Student: The target is a porin from Novosphingobium, possibly just one domain of it, and the binder is a nanobody.

Target sequence: MNCLNLAAIGLHLLSIHEKPGYNDQNYGLYAQSECGFVVGGYYNSYRRPSFQIGWRAETDHLPLFFEIGGVTGYPNHLIEPYAMAGVKLGPLRVGFVPHVTGVNKTSVVHAVVQFKL

Starting nanobody: QWQLVESGGGLVQAGGSLRLSCTASGFTYPPFVMAWYRQTAGNEREWVAFILSSGIAFYAKSVKGRFTISRDNAKNTVYLQMNSLKPEDTAVYYCATLSLSPDGFPLLHWGQGTPVTVSS

Folding the sequences together gives this model.
């Protein structure tokens, strides 16, 4: 696998936040490399632009994926860490970001669609 | 106990139409995603379409322009309007849902399937 080869393009579609007051319209784009490296950008929970860098692992036999990384554009820190686990449904990935005290303020369900190249 | 009940399958001539329905019941929260898959004998299930609770929908290339997915959130029901049917659309069609656990984790559920046969 080559981390510099583009394997997929994706769209950030929307989120569901556990707590009220956050923007659920998290539209954006991302690219995924063959080794699972992810770079992208989206309109975030605070109605600000975010850039993301992450790594995604997907299972071959189960409909599961995991992703870790960092995002910009959130108010308290220049870069915020994130971890997400979820399920695949055709080109759809729906992930869950748990609420971890001291790290984030709300759990989030986030949906993307991905197109393999 | 949750339930997914498909209906609307049957035999139809090529070029014809069918409308499939799937009603979800017994879930703690309404399904976030409702989807259709299909399976021919000896093959893996193939994704056909999905629709989010927001109404955003996506289709497999093989059915785009011929099939339309829709949902009635008040009834927790998803529909698949299948037009211009071809013999290669012959399969058992499965309803699938992605619902959220009380903790918010996405869980995948399957119906029992409804057979569709398209004769030439």
């Amino acid at each position: 696998m080559n981390c510099l080869n583009l394997a997929a393009i994706g769209l950030h579609l929307l989120s569901i936040h556990e707590k009220p007051g956050y923007n659920d319209q998290n539209y954006g784009l991302y690219a995924q490399s063959e080794c699972g490296f992810v770079v992208g950008g989206y309109y975030n929970s605070y109605r600000r632009p975010s850039f993301q860098i992450g790594w995604r692992a997907e299972t071959d036999h189960l409909p599961l994926f995991f992703e870790i990384g960092g995002v910009t554009g959130y108010p308290n820190h220049l870069i915020e860490p994130y971890a997400m686990a979820g399920v695949k449904l055709g080109p759809l990935r729906v992930g869950f970001v748990p609420h971890v005290t001291g790290v984030n303020k709300t759990s989030v369900v986030h949906a993307v669609v991905q197109f393999k190249l | 106990q949750w339930q997914l009940v498909e209906s609307g399958g049957g035999l139809v001539q090529a070029g014809g139409s069918l409308r499939l329905s799937c009603t979800a019941s017994g879930f703690t929260y309404p399904p976030f995603v409702m989807a259709w898959y299909r399976q021919t004998a000896g093959n893996e299930r193939e994704w056909v379409a999905f629709i989010l609770s927001s109404g955003i929908a996506f289709y497999a290339k093989s059915v785009k322009g011929r099939f339309t997915i829709s949902r009635d959130n008040a009834k927790n029901t998803v529909y698949l309007q299948m037009n211009s049917l071809k013999p290669e659309d012959t399969a058992v069609y499965y309803c699938a849902t992605l619902s959220l656990s009380p903790d918010g984790f996405p869980l995948l559920h399957w119906g029992q399937g409804t057979p569709v046969t398209v004769s030439s």

Where do they meet?

Tutor: Mainly on target strands spanning L13 to H17, G86 to F96 and V108 to F115, with adjoining loops. Numbering is sequential along each chain, not by an antibody scheme. The structures, and every verdict on whether binding rises, falls or holds, are computed rather than measured.

Student: In the binder's CDR3, L98 touches target V87 and V94, and L108 touches target P63 and L89. Is the L98V, L108I variant worse than the start?

Tutor: No, it is predicted to be equivalent, so the start remains the incumbent, the best design so far. V98 loses target V94, while I108 trades target L89 for V87. Both stay hydrophobic, which may be why the pair is tolerated.

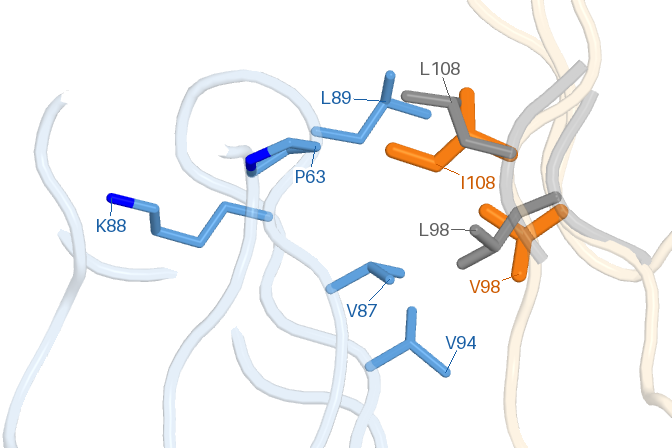
L98V and L108I near target P63, V87, L89 and V94, with old side chains gray, new ones orange and target residues blue. In every panel, a dashed line is a polar contact in that particular model; some don't hold up in repeat predictions, and the text doesn't count them.

Student: In CDR2, L52 rests on target L92, while S54 has no steady partner. Is L52S with S54V an upgrade?

Tutor: No, a large predicted downgrade, and the binder cannot be placed reliably. Losing leucine's hydrophobic cover may matter, but either substitution could be responsible.

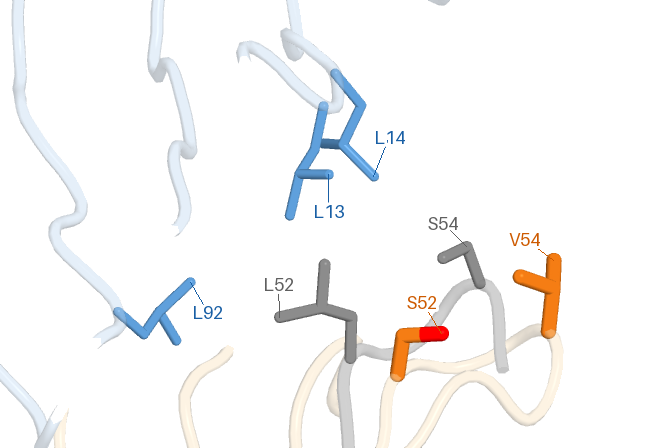
L52S and S54V near target L13, L14 and L92.

Student: Binder L98 meets target V87 and V94, and G104 in CDR3 grazes target F96 and V109. Is L98I with G104I a gain, a loss or neutral?

Tutor: A predicted gain, and both enter the incumbent. I98 adds target L89, while I104 lies against target E18, F96, S107 and V109. Fuller coverage of nonpolar surface probably helps, though the credit cannot be divided.

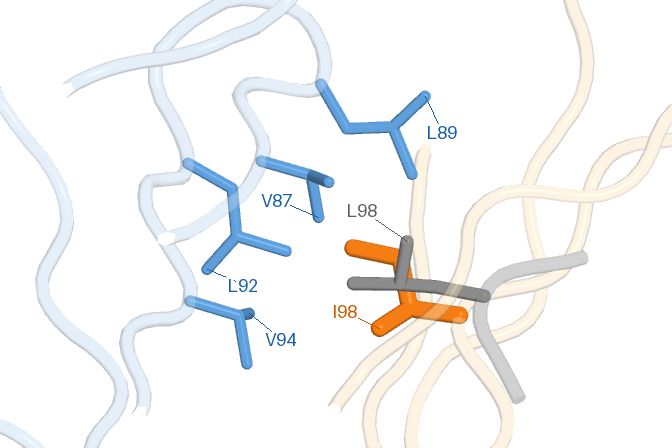
L98I near target V87, L89, L92 and V94.

Student: P106 in CDR3 sits on target V94 and F96. Which binds more strongly, P106G or the incumbent?

Tutor: The incumbent, by a wide computed margin. G106 holds no steady contact, and binder I104 slips from target E18 and F96 toward A85 and G86. Proline's ring likely supplies both packing and loop stiffness.

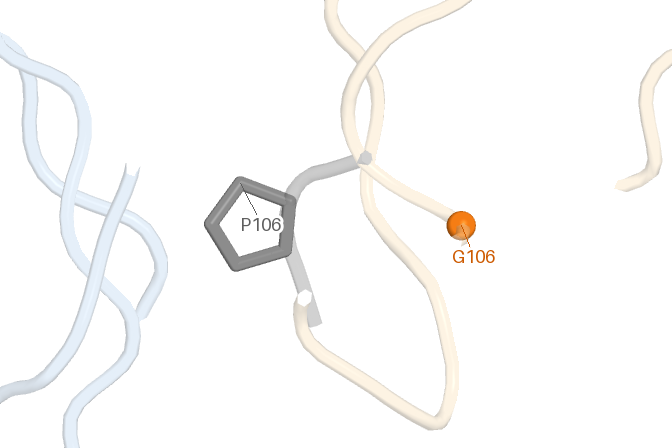
P106G, with the old binder laid onto the new pose.

Student: F32 in CDR1 spans target L14, I16, V94, V109 and A111, and L100 in CDR3 meets target V109. What would you anticipate from F32N with L100H?

Tutor: A steep predicted decline. H100 keeps its partner, but N32 only brushes target I16, and the binder shifts position. A small polar amide seems ill suited to that greasy patch, although histidine may share the blame.

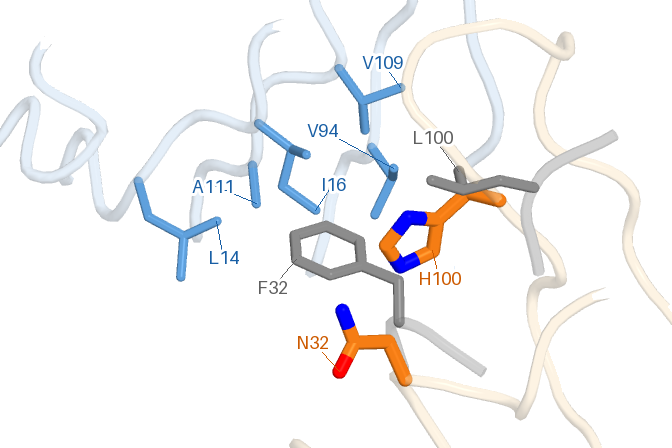
F32N and L100H near target L14, I16, V94, V109 and A111.

Student: Binder I104 contacts target E18, F96, S107 and V109. Is I104L worse than the incumbent?

Tutor: No, it is predicted to be better, and is carried forward. L104 keeps all those partners except S107. The contacts don't explain the gain; perhaps leucine's shape fits more comfortably.

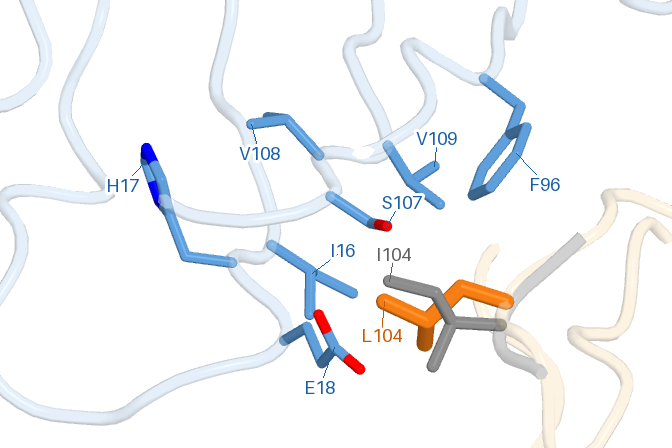
I104L near target E18, F96, S107 and V109.

Student: D103 in CDR3 only skims target F96. Is D103G an upgrade?

Tutor: No, more of a sidegrade in the predictions, so the incumbent stays. G103 lightly touches target F96 and S107, and the aspartate side chain apparently contributes little.

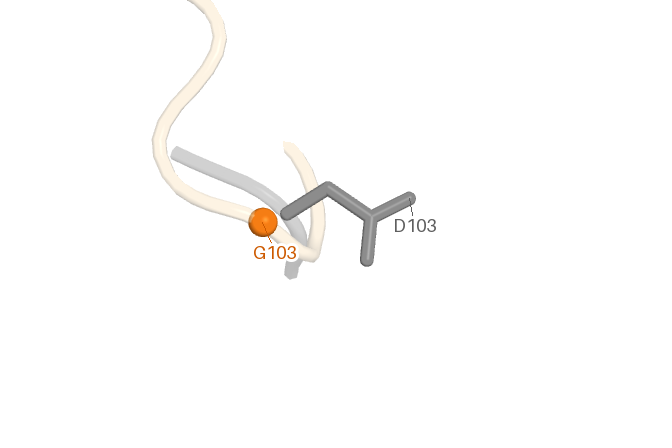
Close-up of D103G.

Student: Binder L100 leans on target V109, and D103 grazes target F96. How would you label L100I with D103G: gain, loss or neutral?

Tutor: A computed loss. I100 retains target V109, and G103 makes only glancing contacts. Elsewhere, target E18 passes from binder L104 to P102, and CDR2 loses contacts with target L13 and L14. Since D103G alone looks neutral, suspicion falls on L100I.

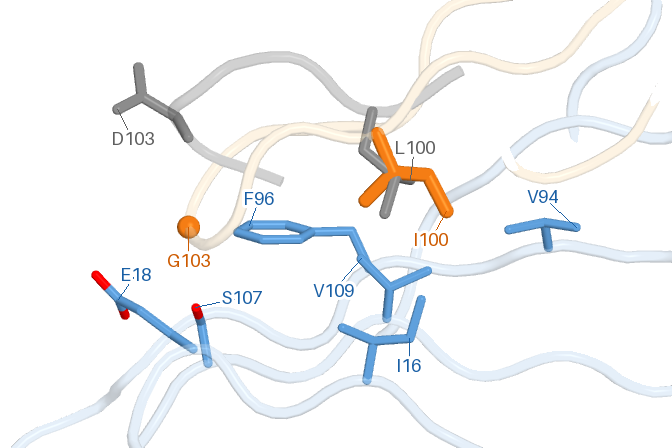
L100I and D103G near target E18, F96, S107 and V109.

Student: Then rank L100I alone, at that contact with target V109, against the incumbent.

Tutor: The incumbent is predicted to bind more strongly. I100 still meets target V109, so the contacts offer no explanation. Isoleucine branches closer to the backbone, which may suit this stretch of loop less well.

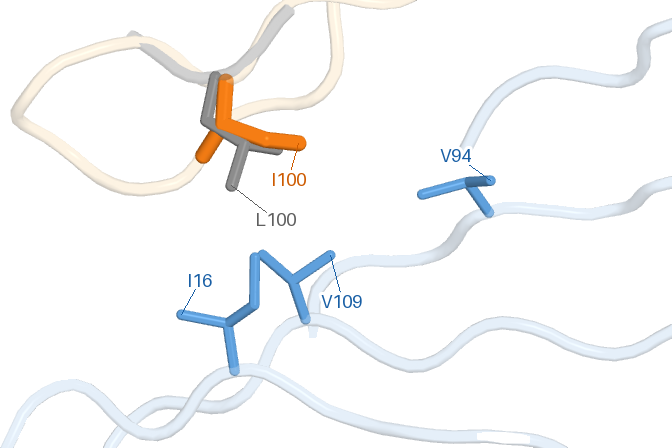
L100I near target I16, V94 and V109.

Student: In this incumbent, binder L108 touches target P63. What do you expect from L108I alone?

Tutor: A decline in modelled binding, even though I108 adds target V87 and L89. Binder L52 loses target L14, so the new shape may disturb the wider fit. The earlier neutral pairing with L98V suggests that the cost depends on context.

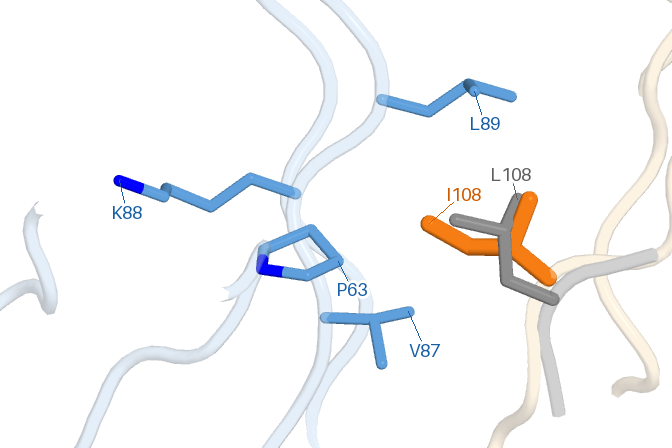
L108I near target P63, V87 and L89.

Student: F105 in CDR3 lies against target F96. Is F105S worse at binding?

Tutor: Yes, it is predicted to be worse. S105 hardly reaches target F96. Binder A96 and W110 pick up target L89, but that apparently cannot replace the contact between two aromatic rings.

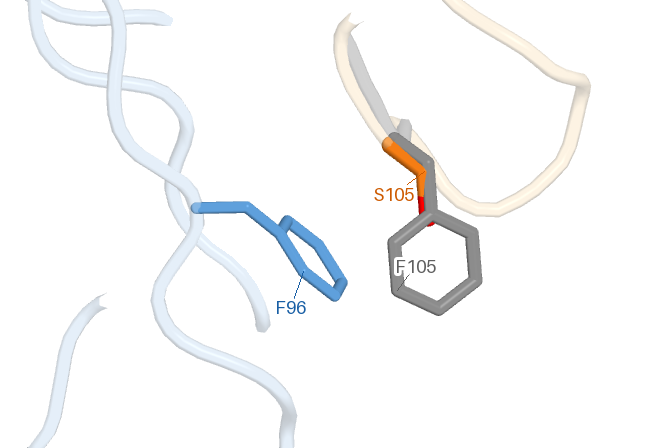
F105S beside target F96.

Student: Binder F32 covers target L14, I16, V94, V109 and A111. Is F32W an upgrade?

Tutor: Yes, a predicted upgrade, and it joins the incumbent. W32 keeps those partners and adds target S15. Binder L104 gains target I16, and binder I56 replaces L52 against target L14. The larger indole ring probably covers this broad hydrophobic patch more completely.

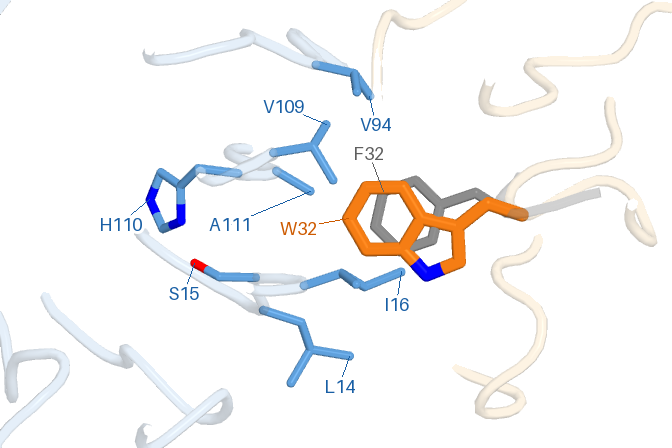
F32W near target L14, S15, I16, V94, V109 and A111.

Student: Binder P106 now rests on target V87 and V94. In this setting, is P106G a gain, a loss or neutral?

Tutor: A large predicted loss, with no dependable placement of the binder. Glycine fares badly in both backgrounds, supporting the idea that proline holds CDR3 in shape.

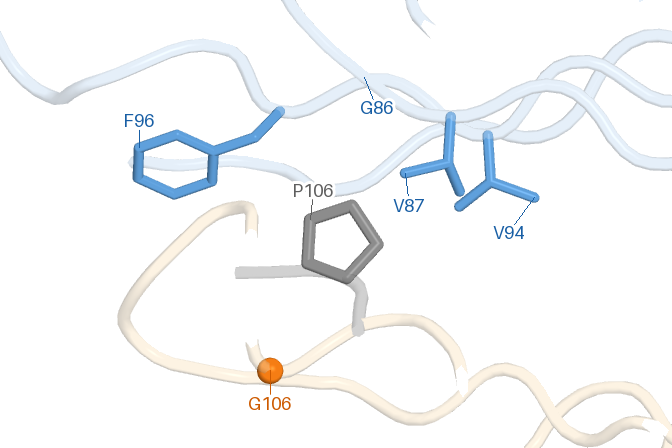
P106G laid onto the earlier design's pose, near target V87, V94 and F96.

Student: Binder L108 now touches target P63 and L89. Which ranks higher, L108V or the incumbent?

Tutor: The incumbent is expected to bind far more strongly. V108 loses both partners and meets only target V87. Valine branches near the backbone like isoleucine but is shorter, so it may lack both leucine's shape and its reach.

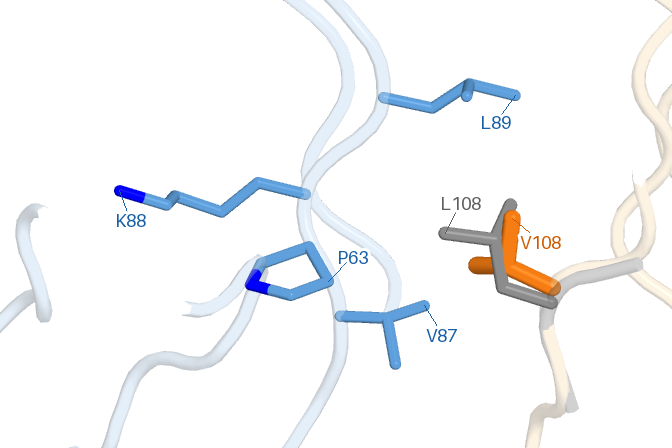
L108V near target P63, V87 and L89.

Student: Binder W32 covers the patch around target I16 and A111, and P106 meets target V87 and V94. What would you anticipate from W32L with P106L?

Tutor: A sharp computed decline, leaving the arrangement of the complex uncertain. Leucine is hydrophobic, but offers neither a broad ring nor a constrained backbone. Either deficit could be the cause.

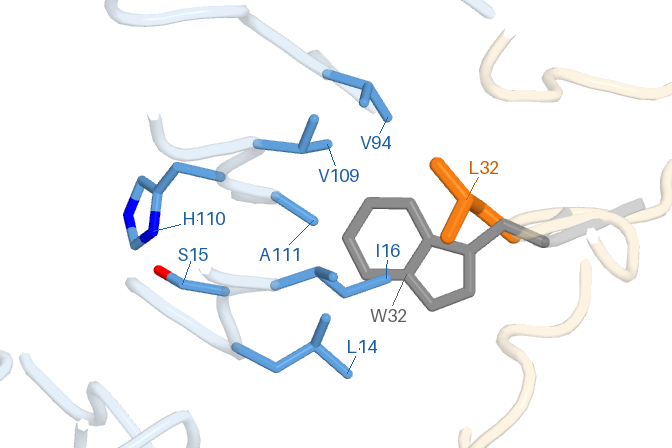
W32L near target L14, I16, V94 and A111.

Student: Binder I98 sits among target V87, L89 and V94. Is I98E worse than the incumbent?

Tutor: Yes, far worse by prediction. E98 merely grazes target V94, and binder W32 loses target I16 and V109. Burying a negative charge among these hydrocarbon side chains is probably costly.

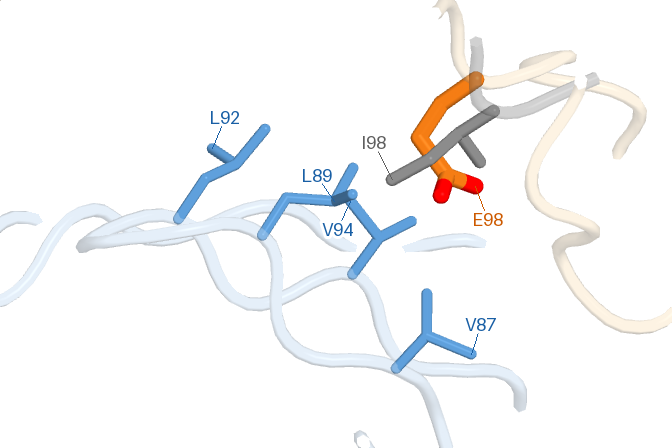
I98E near target V87, L89, L92 and V94.

Student: Binder W32 spans the patch around target I16, while F50 in CDR2 contacts target P91, L92 and V113. Is W32Y with F50Y an upgrade?

Tutor: No, a severe predicted downgrade, with no trustworthy pose to inspect. Both substitutions may bring hydroxyl groups against nonpolar surfaces, where they would lack hydrogen-bond partners. Their separate effects are unknown.

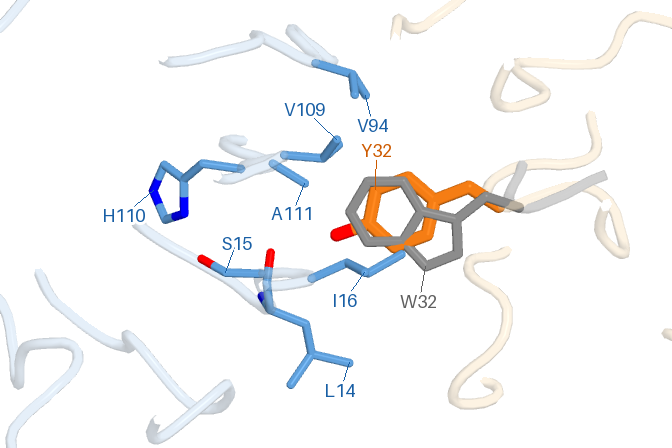
W32Y near target L14, I16, V94 and A111.

Student: Binder D103 brushes target F96 and S107. Is D103A a gain, a loss or neutral?

Tutor: Neutral in the predictions, so the incumbent stands. A103 makes the same light contacts. As with glycine, removing the charge seems to matter little here.

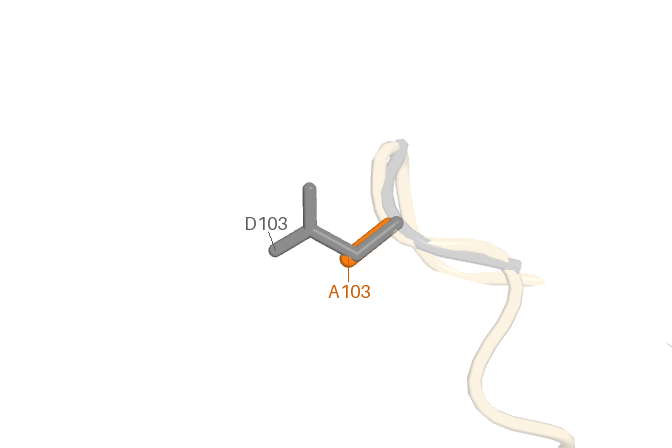
Close-up of D103A.

Student: Which design is best overall?

Tutor: The one carrying F32W, L98I and G104L relative to the start. It is predicted to bind far better than the starting nanobody, with a confidently modelled interface.

Final nanobody: QWQLVESGGGLVQAGGSLRLSCTASGFTYPPWVMAWYRQTAGNEREWVAFILSSGIAFYAKSVKGRFTISRDNAKNTVYLQMNSLKPEDTAVYYCATISLSPDLFPLLHWGQGTPVTVSS

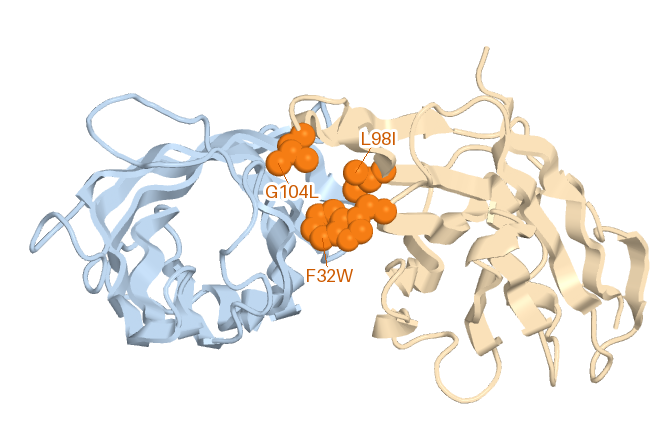
The final complex, with the target pale blue, the binder pale orange and the side chains that differ from the start as orange spheres.

Student: So what does this target want from a binder?

Tutor: The predictions favor well-fitted hydrophobic cover across its strands. In the binder, that means tryptophan at 32 over target L14, I16 and A111, isoleucine at 98 among target V87, L89 and V94, and leucine at 104 against target F96 and V109. They also favor keeping CDR3's aromatic F105, its rigid P106, and its leucines at 100 and 108. Binder Y37, W47, F50 and F58 extend the aromatic cover, with Y37 hydrogen-bonding to the backbone of target G90, though none is varied alone. Binder position 103 tolerates glycine or alanine.

They disfavor a negative charge at 98, serine at 105, glycine at 106, and branching near the backbone at 100 or 108. Smaller or more polar residues at 32, 50 and 52 look risky too, although that evidence comes only from paired substitutions. Shape appears to matter alongside hydrophobicity, since even exchanging leucine and isoleucine changes the predicted binding.